# Designing a minibinder for a DUF968 domain-containing protein

The target is a DUF968 domain-containing protein from Flavobacteriaceae.

Target sequence: MKEKRIQSRKHLEFVCSLDCCIKDISCQGPIQAHHLLKPWIGSRGMGMRADDRNAIPLCFYHHAQLHTKYGNEERFFERYFRSPDYGRKLAASLWKKNN

Starting binder sequence: DPAIVLTPRQFREFAREEGLPPDLERDENVLAVLRRLLRVSIRMARRFGLPPGTVEVEVDWGGRRYRVTQPFDPSRPNQ

All structures and changes in binding described here are computed, not measured.

## The first strand and the second helix

Trial 1. Applied to the starting design, I4->Y with F48->M is predicted to disfavor binding strongly. Originally, I4 in the binder's first strand rests against target P30 and F60, while F48 in its second helix covers target Q28, F60 and Y61. The variant cannot be placed reliably on the target. A bulkier strand residue and the loss of an aromatic ring are both plausible causes. The starting design remains the parent, the best design so far.

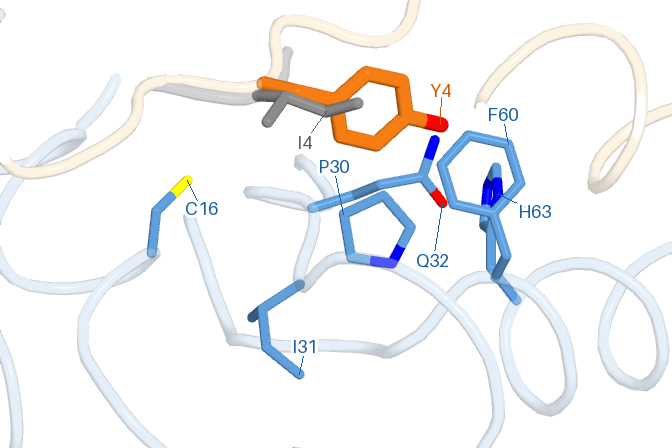
The I4->Y site near target P30 and F60, superposed on the parent's pose, with the old side chain gray, the new one orange and target residues blue. Here and below, any dashes link polar atoms that lie close in one sampled model; some don't hold up in repeat predictions, and the text doesn't count them.

Trial 2. Judged against the parent, the combination of A3->K, S41->R and D60->V confers greatly diminished predicted binding. In the parent, A3 forms a backbone hydrogen bond with target A33, S41 touches target F60, and D60 makes a salt bridge to target R9. The variant's position is uncertain, but its added positive charge may suit a site containing target R9 and R49 poorly. It is set aside.

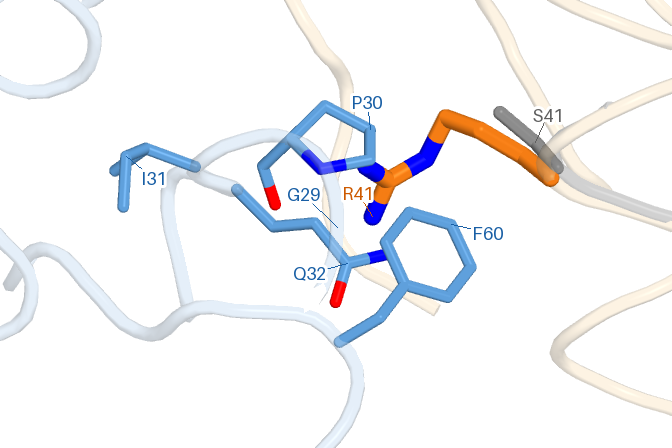
The S41->R site near target P30 and F60, superposed on the parent's pose.

Trial 3. The A3->H variant probably binds much more strongly. Histidine preserves the backbone bond to target A33 and adds a hydrogen bond to target R49. Binder P2, I4 and L50 also gain contacts with target F60, Q32 and H63, respectively. A polar ring that can accept a hydrogen bond without usually carrying a charge seems well suited to an arginine neighbor, and may help seat the strand. This variant becomes the parent.

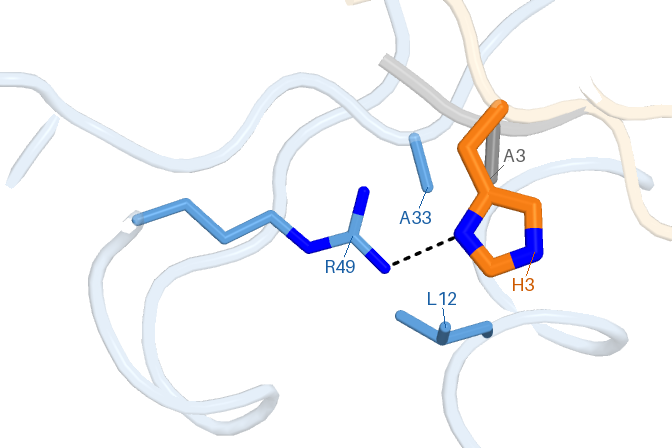
The A3->H substitution with target L12, A33 and R49.

Trial 4. The binder is altered by M44->L and R65->H, and its modelled grip is thereby tightened. In the second helix, leucine keeps methionine's contact with target F60 but not with G29. In the third strand, histidine still lies against target R9, without arginine's like charge. Relief of that repulsion may explain the gain, although the leucine could also contribute. The improvement comes despite binder E58 losing its salt bridge to target R9. Both substitutions are carried forward.

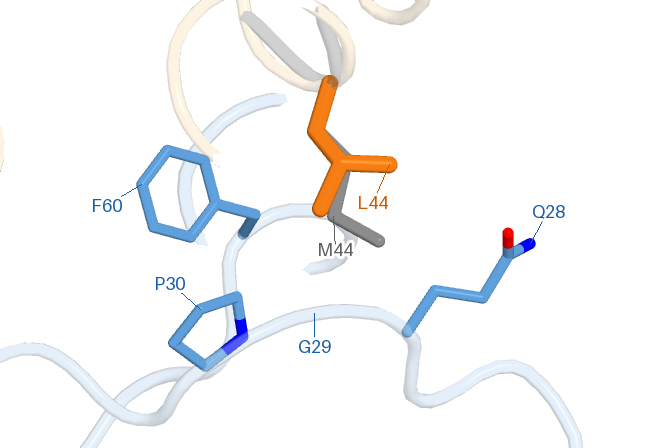
The M44->L substitution with target G29, P30 and F60.

Trial 5. With P2->T, this binder is expected to grip the target about the same. Proline, in the first strand, touches target F60, and threonine reaches target Q32 as well. Threonine is generally comfortable in strands, but the extra contact brings no evident benefit, and the parent is retained.

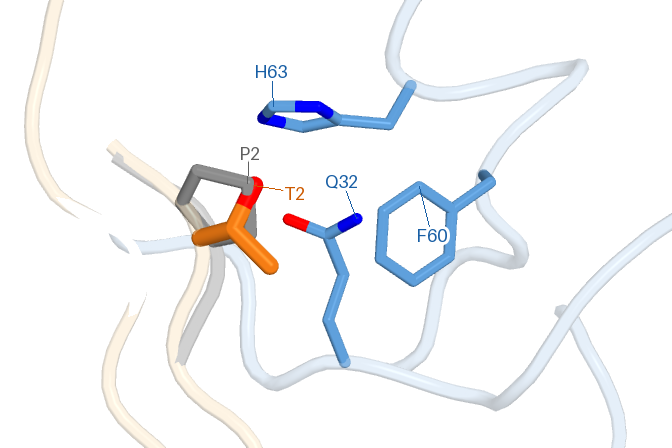
The P2->T substitution with target Q32, F60 and H63.

## The margins of the interface

Trial 6. There is reason to expect that L6->F, L37->A and R47->Y together make binding much weaker. The original residues only graze the target: L6 at E13, L37 at P30 and R47 at Q28. Phenylalanine remains marginal, alanine and tyrosine make no lasting contact, and binder L50 gains one with target F60. These small differences do not explain the loss, which might instead involve the binder's own fold. The parent stands.

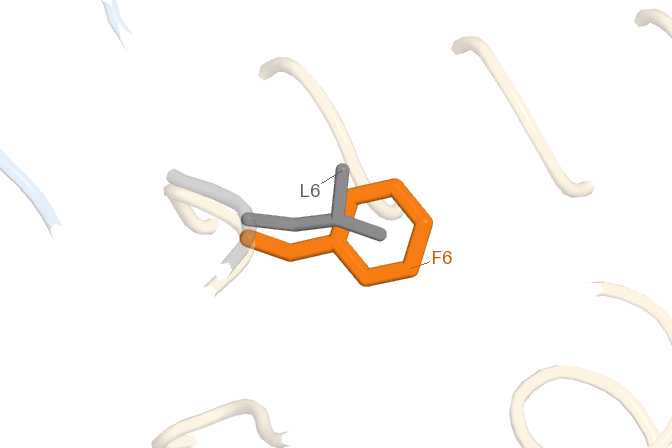
The L6->F substitution, with no target residue near enough to draw.

Trial 7. Applied to the parent, L6->R with E56->R is predicted to disfavor binding sharply. The new loop arginine, R6, lies along target L12 and C16, where leucine only brushed target E13. In the second strand, R56 loses glutamate's slight contact with target R49. A charged group may be a poor match for the nonpolar L12 and C16 surface, but neither substitution is isolated, and neither is kept.

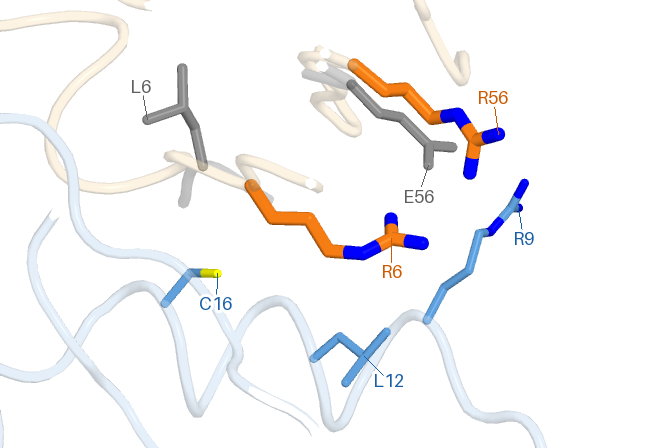
The L6->R and E56->R substitutions with target R9, L12 and C16, the parent superposed on the variant's pose.

Trial 8. Judged against the parent, the set Q10->T, F48->T and E58->Q confers far poorer computed binding. Shortening Q10, in the binder's first helix, removes its hydrogen bond to the backbone of target C16. Of the target residues Q28, F60, Y61 and A64 covered by F48, threonine reaches only A64. Binder position 58 stays at the fringe of target R9. A new hydrogen bond from binder H65 to that arginine apparently cannot offset the losses, and the variant is dropped.

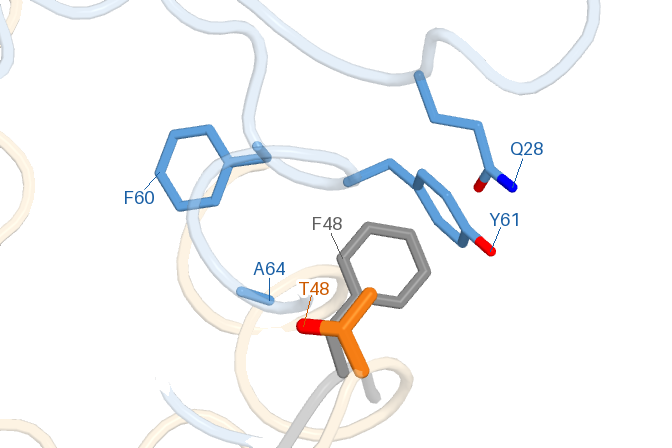
The F48->T substitution with target Q28, F60, Y61 and A64.

Trial 9. The L50->M variant probably binds about as strongly as the parent. From its loop, leucine contacts target A64, while the longer, more flexible methionine also reaches target F60 and H63. Either hydrophobic side chain seems adequate against this target helix, so the parent is unchanged.

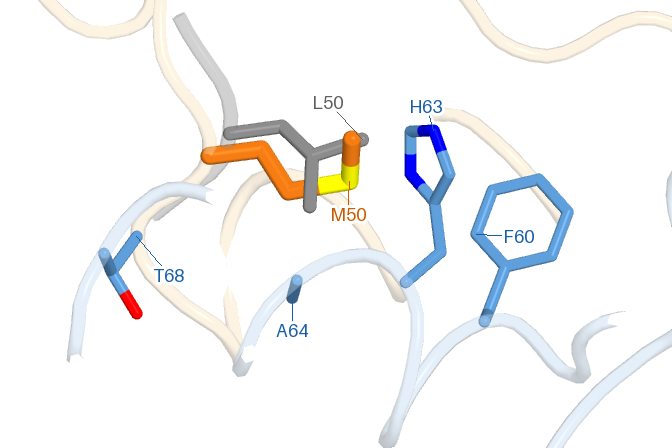
The L50->M substitution with target F60, H63 and A64.

Trial 10. The binder is altered by P21->D, and its predicted grip stays much as it was. Neither residue makes a persistent target contact from this loop, which probably explains why a new charge matters so little. The substitution is not adopted.

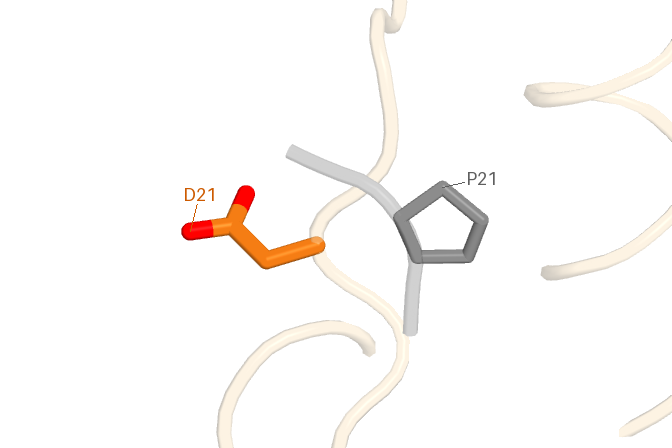
The P21->D substitution, with no target residue near enough to draw.

## The strands and their surroundings

Trial 11. With P2->G, I4->A and S41->M, this binder is predicted to grip the target far worse. Glycine gives up proline's contact with target F60 and only skims Q32. Alanine abandons the isoleucine's place against target P30, Q32 and F60, just grazing C16 and I31. Methionine spans target P30 and F60, and binder A45 also meets F60, while binder D1 and H3 gain backbone hydrogen bonds to target H63 and Q32. These additions seem unable to make up for the strand's lost side chains. The parent is kept.

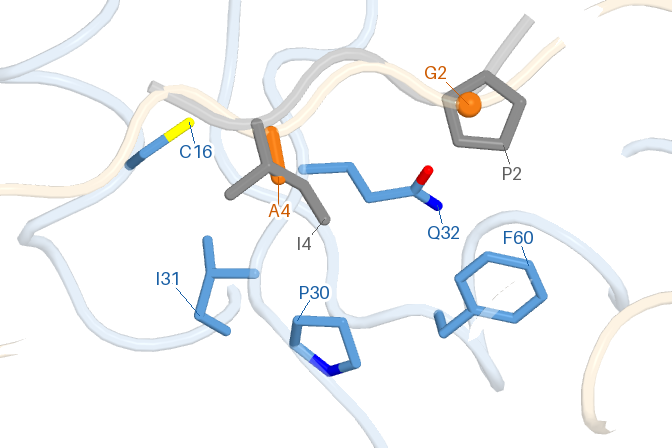
The I4->A and P2->G substitutions with target P30, Q32 and F60.

Trial 12. There is reason to expect that R39->Q makes binding neither stronger nor weaker. Although it shares the binder's second helix with S41, L44 and F48, this position has no sustained target contact as either residue. Its charge appears dispensable, and the parent stays.

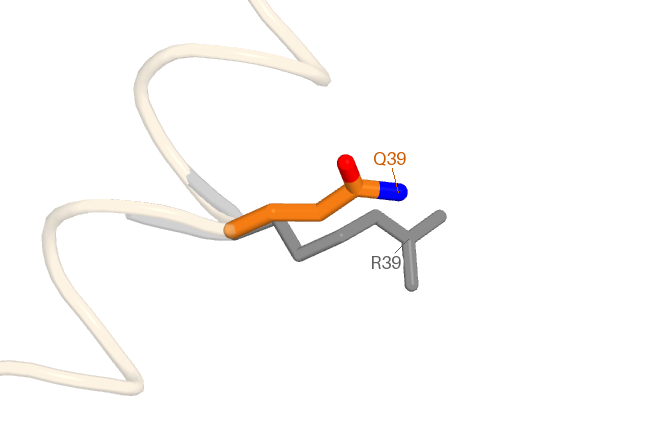
The R39->Q substitution, with no target residue near enough to draw.

Trial 13. Applied to the parent, D60->S is binding-neutral in the prediction. Aspartate, in the second strand, forms a salt bridge with target R9 but also sits near the like charge of target E13. Serine removes both effects, retaining only a glancing contact with that arginine, to which binder H65 now hydrogen-bonds. The gains and losses may simply cancel. The parent keeps D60.

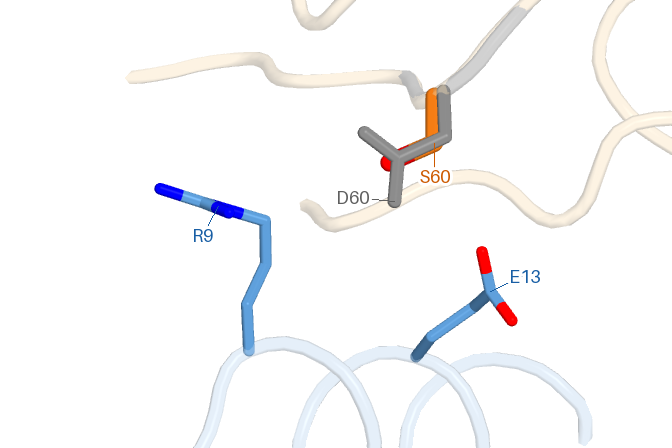
The D60->S substitution with target R9 and E13.

Trial 14. Judged against the parent, the combination of I4->F, L6->Y and L37->Q confers markedly diminished predicted binding. Phenylalanine adds target I31 to the isoleucine's partners, tyrosine settles against target P30, and glutamine stays as peripheral as leucine. Target F60 gains contacts with binder A45 and L50 but loses binder S41. The rings may disturb the fit between strand and helix, though the contacts offer no clear cause. The variant is discarded.

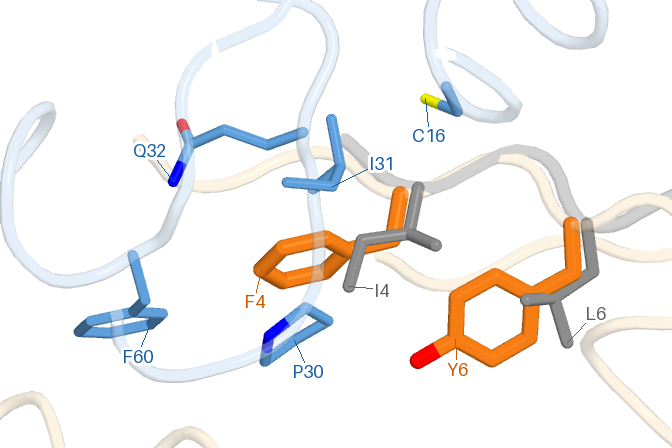
The I4->F and L6->Y substitutions with target P30, I31 and F60.

Trial 15. The variant carrying V5->T, T7->L and E56->Q probably binds much less strongly. In the parent, V5 nestles against target L12 and E13, T7 rests on target E13, and E56 lightly touches target R49. No dependable arrangement emerges for the variant. A hydroxyl beside target L12, or a leucine beside the charged E13, could be unfavorable, but this remains conjecture. None of the substitutions is retained.

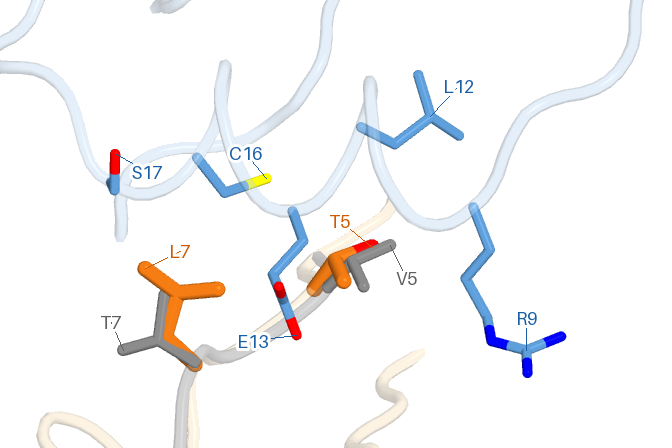
The V5->T and T7->L sites near target L12 and E13, superposed on the parent's pose.

## Around target F60 and the flanking arginines

Trial 16. The binder is altered by F48->A, and its computed grip is thereby loosened. Phenylalanine spreads across target Q28, F60, Y61 and A64, whereas alanine only just reaches target A64 and T68. Because this substitution stands alone, it shows that the ring contributes to predicted binding, probably by covering the target's aromatic patch. The parent keeps F48.

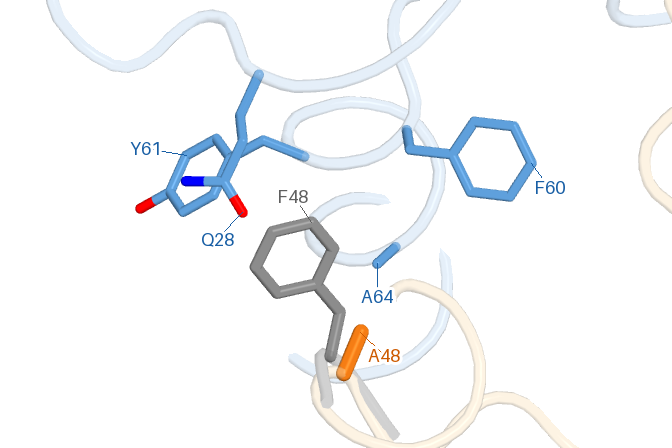
The F48->A substitution with target Q28, F60, Y61 and A64.

Trial 17. With L37->W and E58->A, this binder is expected to grip the target much worse. Tryptophan presses more fully against target P30 than leucine does, and alanine loses glutamate's slight contact with target R9. Binder H65 gains a hydrogen bond to that arginine, but binder Q10 loses its bond to target C16 and binder L44 leaves target F60. The bulky ring may displace the helix, although E58->A could share responsibility. The parent is unchanged.

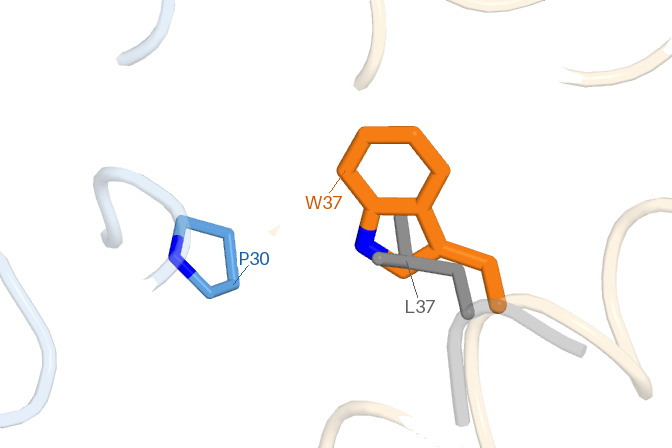
The L37->W substitution with target P30.

Trial 18. There is reason to expect that P2->T, L50->M and E56->R together make binding stronger. Threonine adds target Q32 to the contact with F60, methionine extends from target A64 to H63 and H67, and binder V5 now touches target R9. Yet binder R56 and R67 lie near the like charges of target R49 and R9, respectively. Broader packing may outweigh that repulsion. Since P2->T and L50->M are each neutral alone, and E56->R is never tested alone, no single substitution earns the credit. All are carried forward.

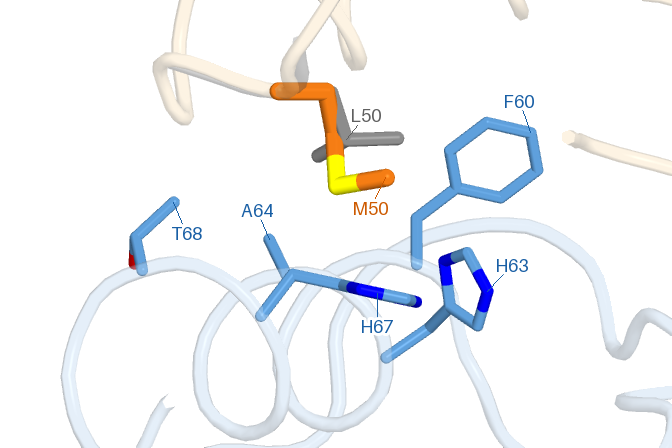
The L50->M substitution with target H63, A64 and H67.

Trial 19. Applied to the new parent, the set H3->R, L6->F and F48->L is predicted to disfavor binding heavily. The parent's H3 touches target L12 and hydrogen-bonds to target A33 and R49, its L6 is peripheral, and its F48 covers the aromatic patch. The variant has no trustworthy placement. Arginine may be repelled by target R49 and leucine may cover the patch less well, but their effects cannot be separated. The parent stands.

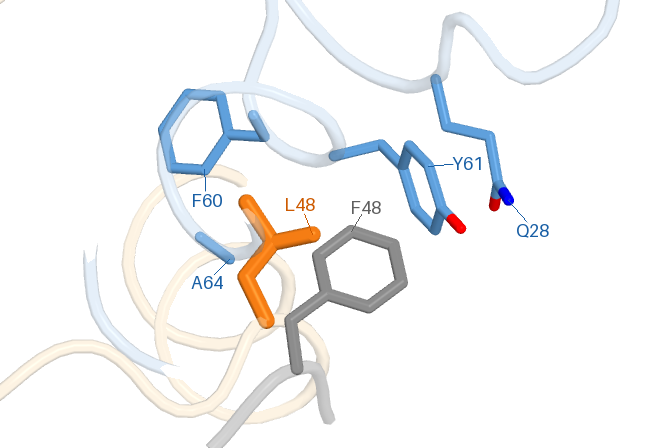
The F48->L site near target Q28, F60, Y61 and A64, superposed on the parent's pose.

## What the target asks of a binder

The best design comes from trial 18 and carries P2->T, A3->H, M44->L, L50->M, E56->R and R65->H. Its interface is modelled with confidence, and its predicted binding is far better than that of the starting design.

Final binder sequence: DTHIVLTPRQFREFAREEGLPPDLERDENVLAVLRRLLRVSIRLARRFGMPPGTVRVEVDWGGRHYRVTQPFDPSRPNQ

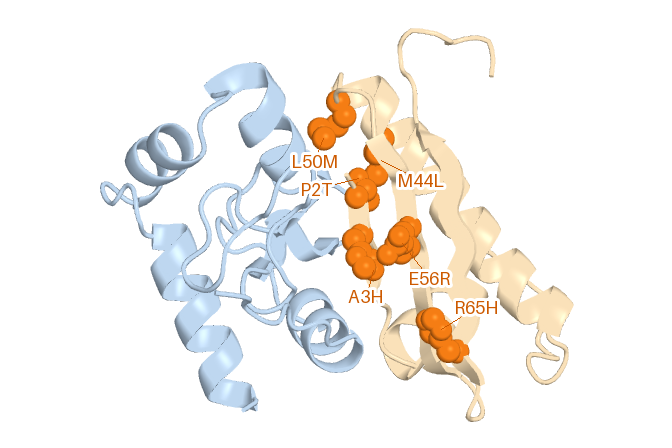
The final complex, with the target pale blue, the binder pale orange and side chains that differ from the start as orange spheres.

The predictions favor a binder strand that hydrogen-bonds to the backbone of target A33. Histidine at binder position 3, reaching target R49, is the best-supported gain. Beside it, they favor keeping the branched, nonpolar I4 against target P30, Q32 and F60, and V5 against target L12. Binder T7 and Q10 extend the interface to target E13 and C16, though these neighboring positions are tested only in combinations.

Target F60 is the hydrophobic center. The favored arrangement around it has a small S41, an aliphatic L44 and an aromatic F48, with leucine or methionine at binder position 50 against the same target helix. Near target R9, histidine at binder position 65 appears preferable to arginine, while the salt bridge from binder D60 is optional.

The predictions discourage removing the ring of binder F48 and, less conclusively, shrinking or enlarging binder I4. Every variant altering binder L6 or L37 also fares poorly, always alongside other substitutions, so a faint target contact is no guarantee that a position is free to change.